Interviewer: The target is the addiction module toxin RelE from Cytophagales, with this sequence: MKRIICIELFEQHKKATFYTLRFQDEELSEFDKFFNKFDSQSDFDSEMDTIASWLEIIGREGVLERHFRPEGDKRVKAIPINLGKKLRLYCFRIDDIFLLIGGGGIKHVRRFQDDSDLEEMVRIVRKAGNKLLRYYDQGKIKKEQNNTLSGKLTFTIDL

The starting design is a 90-residue minibinder: MREEVFESESSSPLIDFVIEVFARLFKNKDARLIVEPSSDGFSLTIRFPNVSLQLAAPKGGRTFQYLDEDGEERTLSRLSLIRLLKRLAR

This is the structural model for those sequences.
């Protein structure tokens, strides 16, 4: 099924710039869906703060491989790296400067929630990230002097 | 909690978010939230006795903008804003 997505600026830091994605026909980005689900739940306040602290670290130091958990993919990553944390935010590493933020959820803690939701989130960010990376390599998406992306930031992915 | 809102019936999700977070984090603190219209959205000031935080919340936007210590405009998410505000609330 073909869907149109928009790659949208999310956060700017000294050594890294984060983007997220939104389906063109939806009001919420994939990050917004994650945020809205967990920000209102006090049980996850500490885990959400941990994720925010990792975004700050990555932004300060760069999008480096050591900042992420591998998810069986060269470029699909999860934060936080901390052992014992249940909440995961899935990402796609473009290079040392650019990170694509996807959705997230609880890993290995659900009582009745399907594992297919996390699998779908990873699939979405992988497909979006791979196409973004292809356009970046082709020059259809370019890095600007202020470490932002320009060019073909709206495109179709096949889900 | 002291807040000044100069626009009625605002439908800005970012403004609604900041008002809620401010009320939650600073209800017993000497802090003030000031929301003012701007050319393309809203200007937000969160004032403490020793420091002020100034943000822009563009109309229809999902993120905030602020000037860092070097005068560079930066984009800040709702998640990172909460972390910053919690740090200032301590």
């Amino acid at each position: 099924m073909k869907r149109i997505i928009c790659i949208e600026l999310f956060e700017q830091h000294k050594k890294a710039t984060f983007y997220t994605l939104r389906f063109q026909d939806e009001e919420l980005s994939e990050f917004d869906k994650f945020f809205n689900k967990f920000d209102s739940q006090s049980d996850f306040d500490s885990e959400m703060d941990t994720i925010a602290s990792w975004l700050e670290i990555i932004g300060r130091e760069g999008v480096l491989e050591r900042h992420f958990r591998p998810e069986g993919d060269k470029r699909v990553k999860a934060i936080p790296i901390n052992l014992g944390k249940k909440l995961r935010l899935y990402c796609f590493r473009i290079d040392d400067i650019f990170l694509l933020i996807g959705g997230g959820g609880i890993k290995h803690v659900r009582r009745f929630q399907d594992d297919s939701d996390l699998e779908e989130m990873v699939r979405i960010v992988r497909k979006a990230g791979n196409k973004l990376l292809r356009y970046y390599d082709q020059g259809k998406i370019k890095k600007e002097q202020n470490n932002t992306l320009s060019g073909k930031l709206t495109f179709t992915i096949d889900l | 909690m002291r807040e000044e809102v100069f626009e009625s019936e605002s439908s800005s999700p970012l403004i609604d978010f900041v008002i809620e977070v401010f009320a939650r984090l600073f209800k017993n603190k000497d802090a003030r939230l000031i929301v003012e219209p701007s050319s393309d959205g809203f200007s937000l000031t969160i004032r403490f006795p020793n420091v002020s935080l100034q943000l822009a919340a563009p109309k229809g936007g999902r993120t905030f903008q602020y000037l860092d210590e070097d005068g560079e405009e930066r984009t800040l998410s709702r998640l990172s804003l909460i972390r910053l505000l919690k740090r200032l609330a301590r």

Where do they meet?

Designer: The target offers a helical face, with hydrophobic Phe31, Phe35, Met48 and Ala52 among acidic residues, and a strand running from Glu8 to Gln12. The binder engages these mainly through its second helix, fifth strand and nearby loops. Nothing here is measured in a lab; the structures and the effects on binding are all computed.

Interviewer: The first round makes two replacements in the binder, Leu25Arg and Ile34Val. Tell me if they compromise binding.

Designer: No, they are predicted to strengthen it, and both enter the working design. Leu25, in the first helix, has no lasting target contact, whereas arginine forms a salt bridge with the target's Asp45. Position 34, in the first strand, makes no stable contact either way. The new charge pair is a plausible cause, but the replacements are not separated.

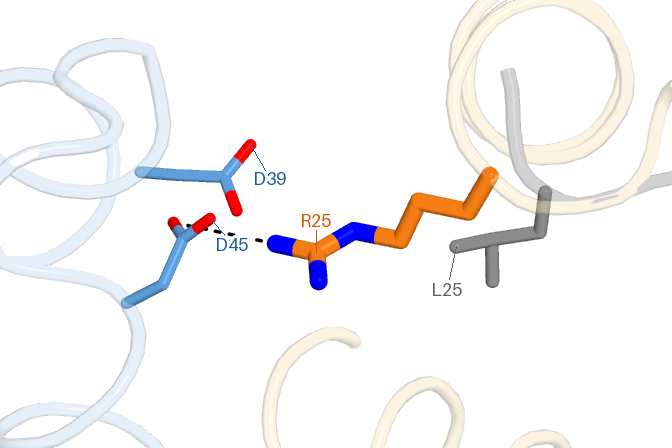
Leu25Arg near the target's Asp39 and Asp45, with the old side chain gray, the new one orange and target residues blue. Here and below, any dashes link polar atoms that lie close in one sampled model; the text counts only contacts that most of the models share.

Interviewer: How does a variant with Arg74Gly and Arg78Gly stack up against the working design?

Designer: Far behind in predicted binding. Arg78, in the second helix, pairs with the target's Asp32, rests on Phe35 and hydrogen-bonds to Asn36; glycine only grazes Phe35. In the fifth strand, position 74 loses most of its contact with target Gln12, and the binder's Thr75 loses hydrogen bonds. Glycines may also destabilize both helix and strand.

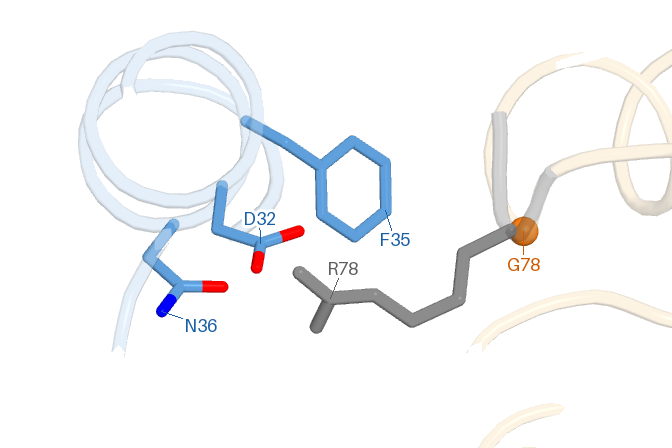
Arg78Gly with the target's Asp32, Phe35 and Asn36.

Interviewer: Would Leu79Asn tighten or loosen the grip on the target?

Designer: Loosen it greatly, the prediction says. Leu79, in the second helix, nestles among the target's Phe31, Phe35, Met48 and Ala52. The variant cannot be placed reliably, so its contacts are unknown. Presumably a polar amide is costly to bury in that oily pocket.

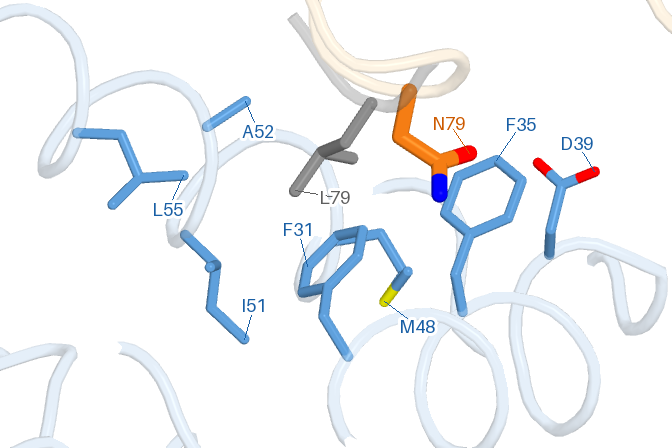
Leu79Asn laid onto the earlier design's pose, with target residues including Phe31, Phe35, Met48 and Ala52.

Interviewer: Tell me whether Leu79Asn together with Ile82Leu hurts binding.

Designer: Yes, predicted binding falls steeply. Asn79 touches the target's two phenylalanines and hydrogen-bonds to the Met48 backbone, but no longer packs against Met48 or Ala52. A turn along the helix, Ile82 lies against target Phe35, while leucine merely brushes Asp39. Since Asn79 alone is so damaging, the leucine's own effect is unclear.

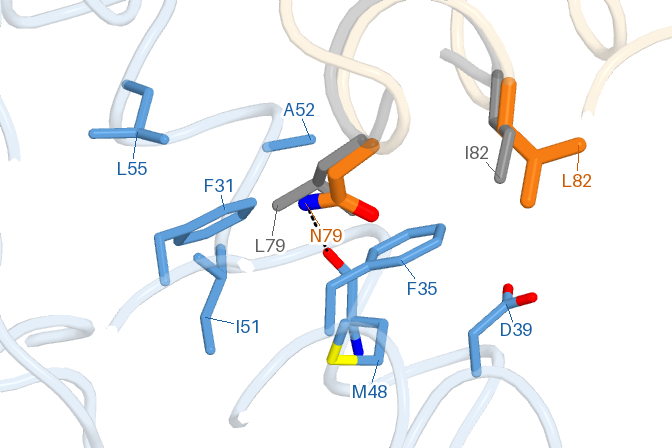
Leu79Asn and Ile82Leu with target residues including Phe31, Phe35, Asp39 and Met48.

Interviewer: Where does Arg62Ile stand against the working design?

Designer: Far below it in modelled binding. From a binder loop, Arg62 makes salt bridges with the target's Glu8 and Asp32 and a hydrogen bond to the Glu27 backbone, despite the like charge of target Arg22 nearby. Isoleucine hardly reaches Glu8 and Leu9. This acidic spot seems to need a long, positive side chain.

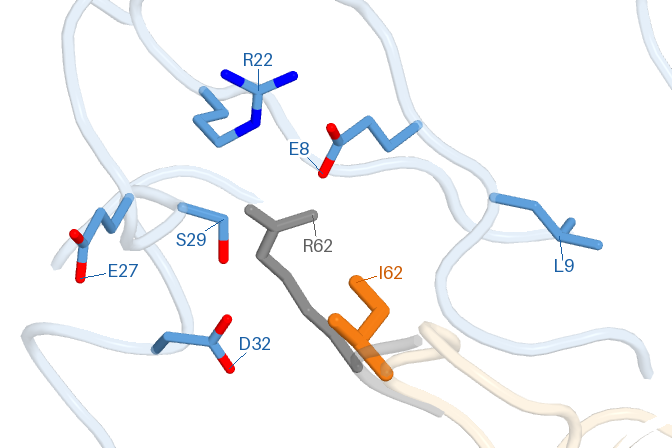
Arg62Ile with target residues including Glu8, Leu9, Glu27 and Asp32.

Interviewer: Would Arg62Leu with Arg74Gln make the hold tighter or looser?

Designer: Much looser, as computed, and no dependable binding arrangement emerges. Leucine cannot supply the salt bridges of Arg62, which fits the isoleucine result. However, the binder's Arg74, which lies against target Gln12, changes too and could contribute.

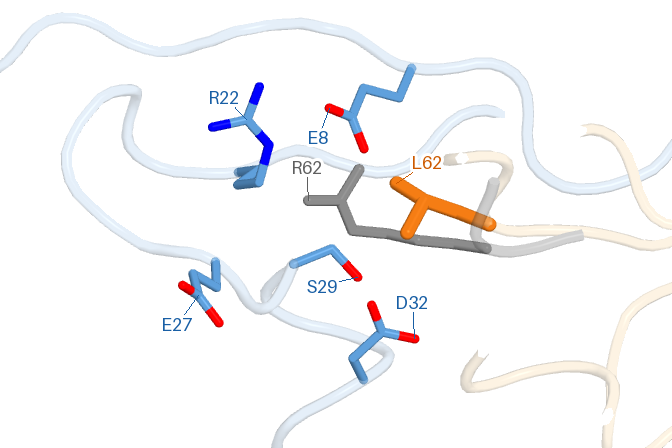
Arg62Leu laid onto the earlier design's pose, with target residues including Glu8, Glu27 and Asp32.

Interviewer: Tell me if Arg25Tyr and Asp70Thr compromise binding.

Designer: Yes, severely in the prediction. Tyr25 only skims the target's Asp45, and Thr70, in a binder loop, gives up the pairing with target Lys14. Two salt bridges vanish at once, and the fifth strand loses contacts with target Gln12, so this round cannot divide the blame.

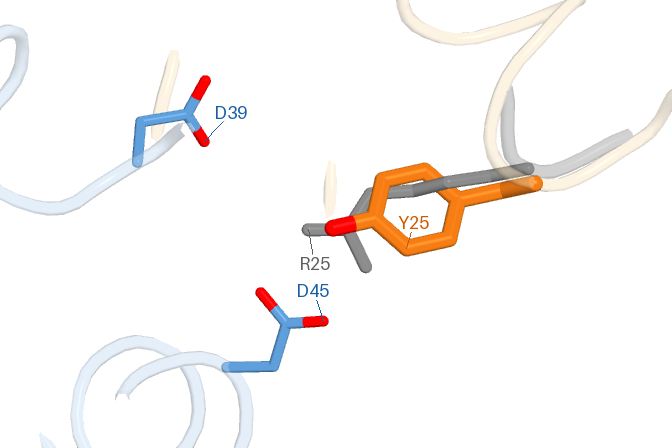
Arg25Tyr with the target's Asp39 and Asp45.

Interviewer: How does the Pro58Ala and Arg62Ser variant compare with the working design?

Designer: It trails in predicted binding. Position 58, in the third strand, has no consistent target contact with either residue. Serine is short and uncharged, leaving only a faint touch on the target's Asp32. The missing Arg62 network is the likelier cause.

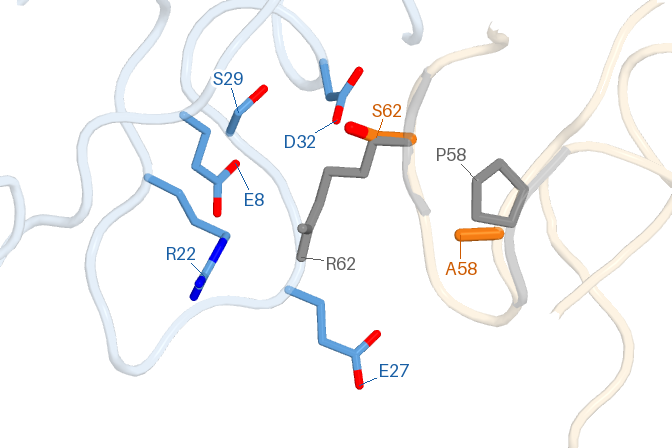
Pro58Ala and Arg62Ser with target residues including Glu8, Glu27 and Asp32.

Interviewer: Would Leu76Ile tighten or loosen the grip?

Designer: The prediction has it tightening, so Ile76 joins the working design. Both side chains, in the fifth strand, scarcely meet the target's Phe10 and Glu11, and the binder's Thr75 and Ser77 each lose a contact with Glu11. The contacts don't explain the gain. Isoleucine branches close to the backbone and generally suits strands, so it may steady this one.

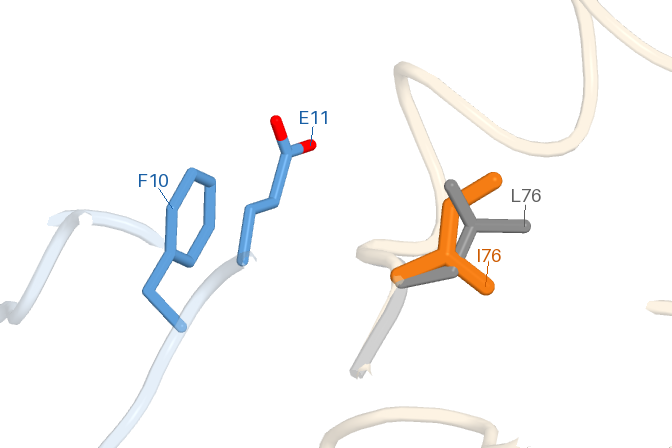
Leu76Ile with the target's Phe10 and Glu11.

Interviewer: Tell me if binding suffers with Arg24His and Arg62Ser.

Designer: It is predicted to suffer heavily. Position 24, in the first helix, holds no target residue before or after. Ser62 just grazes the target's Glu8 and Asp32, and the binder's Arg25 loses its bridge to Asp45. A new pairing of binder Glu69 with target Lys14 evidently cannot compensate.

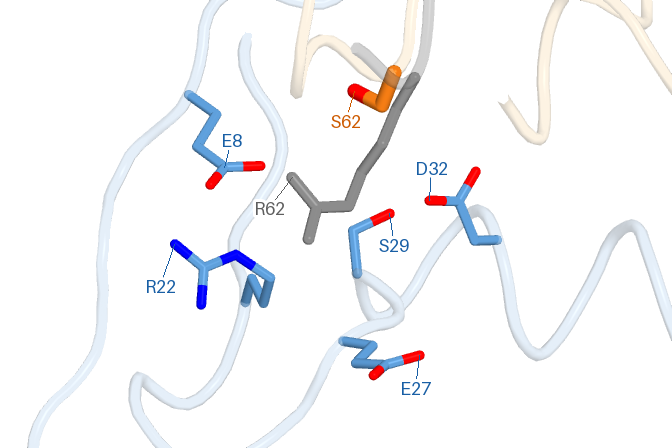
Arg62Ser with target residues including Glu8, Glu27 and Asp32.

Interviewer: How does Arg62His with Arg74Glu stack up?

Designer: Far behind the working design on predicted binding. His62 rests against the target's Asp32 but makes neither salt bridge, probably because it is shorter and mostly uncharged. Position 74 only brushes target Gln12 and His13, as arginine or glutamate, so I suspect position 62, though the charge reversal could matter.

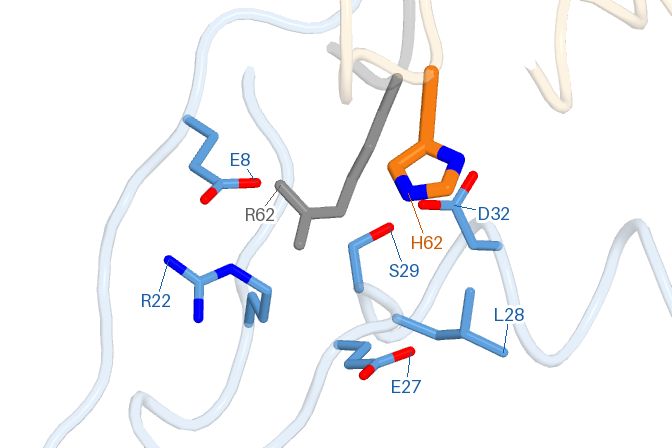
Arg62His with target residues including Glu8, Glu27 and Asp32.

Interviewer: Would Asn50Asp strengthen or weaken the hold?

Designer: Likely neither; predicted binding is about the same, and Asn50 stays. Neither residue in this binder loop engages the target, so the added charge probably has little to act on.

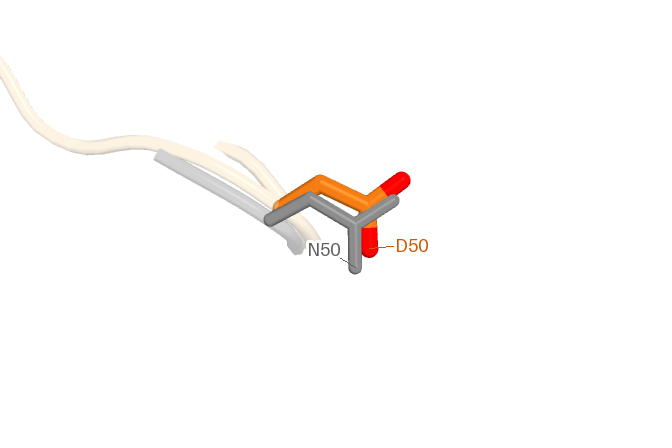
Asn50Asp, with no target residue close enough to be drawn.

Interviewer: Tell me if Phe17Gln and Thr75Ile compromise binding.

Designer: Yes, modelled binding is weaker. Phe17, in the first helix, packs against the target's Phe35, while glutamine only grazes Leu28 and Asn36. Ile75 keeps threonine's packing on target Leu9 and Gln12 and the backbone-to-backbone hydrogen bond, but loses the other hydrogen bonds to Gln12. Either the missing aromatic ring or the missing hydroxyl could be responsible.

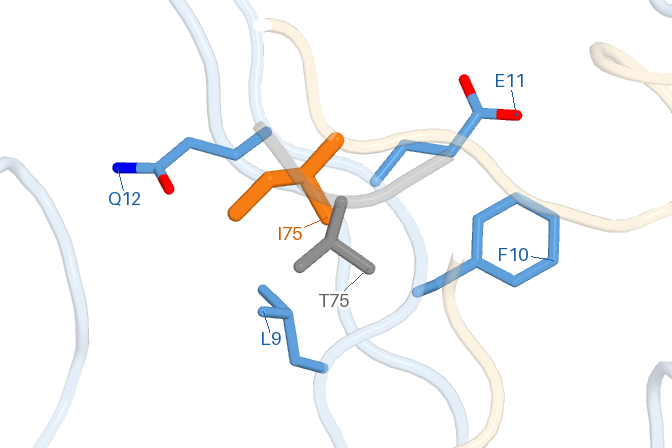
Thr75Ile with the target's Leu9, Phe10, Glu11 and Gln12.

Interviewer: How does Arg24His alone compare with the working design?

Designer: Roughly level in predicted binding, and it is not kept. Neither side chain makes a lasting target contact. That points to Ser62 as the source of the large drop when the two are combined.

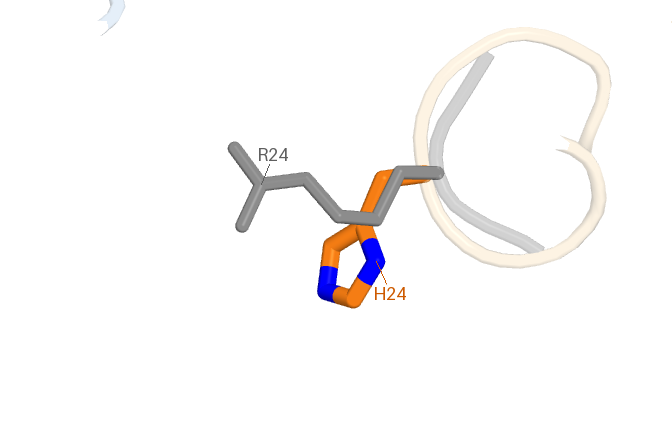
Arg24His, with no target residue near enough to be shown.

Interviewer: Would Asp70Ser tighten or loosen the grip?

Designer: Neither, by the prediction, so Asp70 remains. The salt bridge to the target's Lys14 disappears at little cost, perhaps because water competes for it. This shifts suspicion toward Tyr25 in the round pairing it with Thr70, although serine is not threonine.

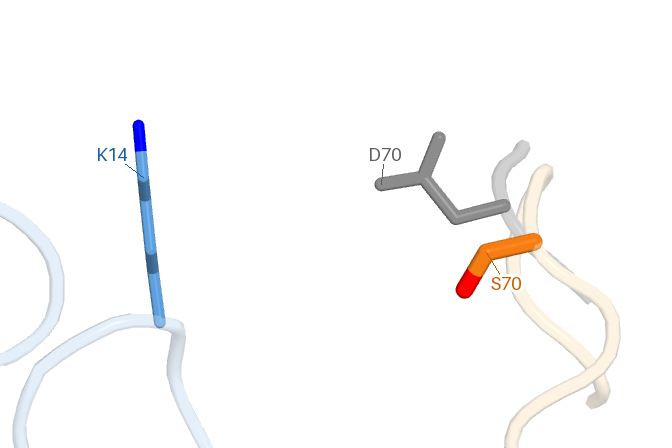
Asp70Ser with the target's Lys14.

Interviewer: Tell me whether Glu73Trp and Arg74Gln harm binding.

Designer: No, predicted binding is intact, but without a gain the pair is left out. In the fifth strand, Trp73 skims the target's Gln12 just as glutamate does, and Gln74 goes from arginine's light touch to packing against Gln12. Position 74 apparently need not be positive.

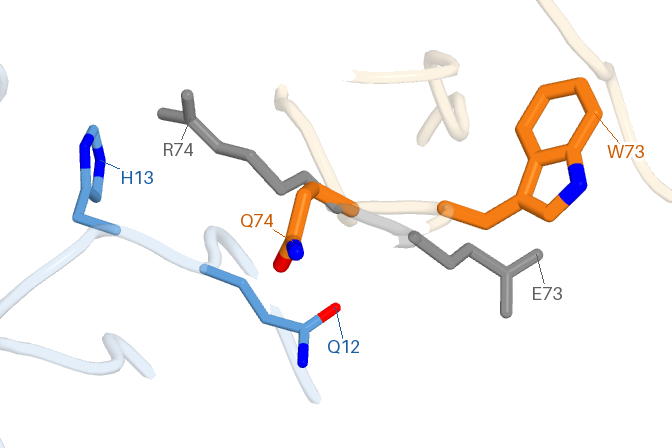
Glu73Trp and Arg74Gln with the target's Gln12 and His13.

Interviewer: And how does Arg74Gln with Ile76Tyr measure up to the working design?

Designer: It falls far short in computed binding. Gln74 only brushes the target's Gln12, His13 and Lys14. Tyr76 packs against His13, a new contact for that position, but the binder's Thr75 loses hydrogen bonds to Gln12. Since Gln74 is tolerated beside Trp73, the bulky tyrosine is the likelier problem, perhaps by shifting the strand.

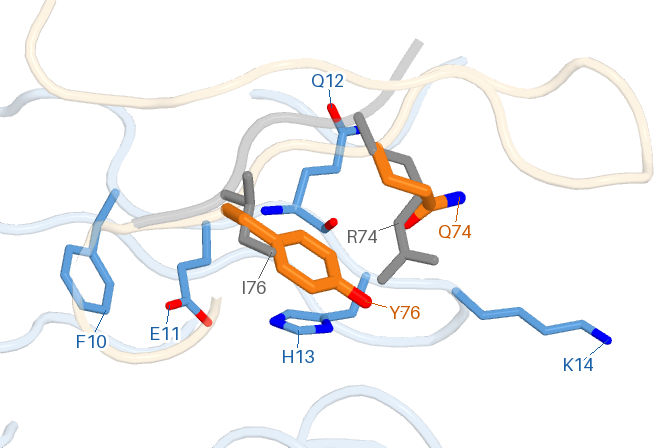
Arg74Gln and Ile76Tyr with the target's Phe10 through Lys14.

Interviewer: Would Ser80Phe with Arg83His tighten or loosen the hold?

Designer: Probably neither; predicted binding is about level, and the working design stands. In the second helix, Phe80 trades a hydrogen bond to the target's Glu11 for packing against Glu11, His13 and Glu56. His83 gives up salt bridges to target Asp49 and Glu56, but keeps packing on Ala52 and Ser53 and hydrogen-bonds to Ser53 and Glu56. The gains may offset the losses.

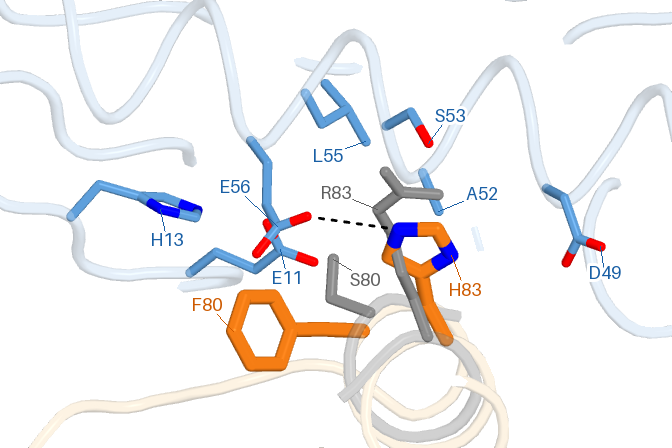
Ser80Phe and Arg83His with target residues including Glu11, His13, Asp49, Ser53 and Glu56.

Interviewer: Which design is best overall?

Designer: The one carrying Leu25Arg, Ile34Val and Leu76Ile. Its predicted binding is far better than the start's, and its interface is confidently modelled, with Arg25 bridging both Asp39 and Asp45 of the target. Its sequence is: MREEVFESESSSPLIDFVIEVFARRFKNKDARLVVEPSSDGFSLTIRFPNVSLQLAAPKGGRTFQYLDEDGEERTISRLSLIRLLKRLAR

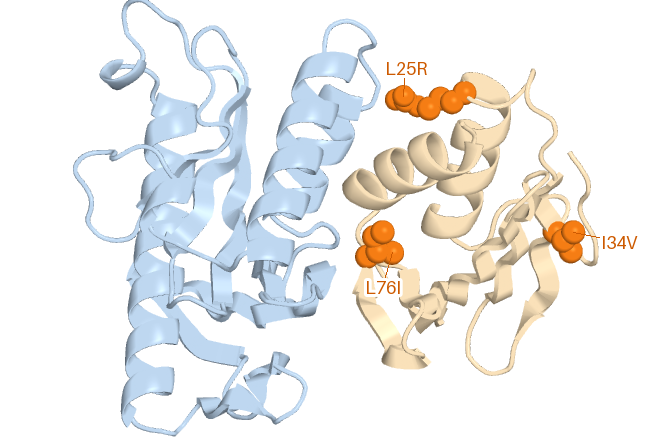
The whole final complex, with the target pale blue, the binder pale orange and side chains that differ from the start as orange spheres.

Interviewer: So what does this target want from a binder?

Designer: The predictions favor a hydrophobic center surrounded by positive charge. The binder's Leu79 fills the pocket of target Phe31, Phe35, Met48, Ile51 and Ala52, with Phe17 and Ile82 also covering Phe35. Arg62 bridges target Glu8 and Asp32, and no substitute tried matches it. Arginines at 25 and 78 also appear valuable against the target's aspartates, though neither is changed alone. Along the target's strand, the predictions favor Thr75 hydrogen-bonding to Gln12, with isoleucine beside it at 76.

Binder positions 24, 50, 70, 73 and 74 tolerate some change, as do 80 and 83 together. The predictions argue against a polar residue like asparagine at 79, a short or uncharged one at 62, glycines at 74 and 78 together, and probably a bulky ring at 76.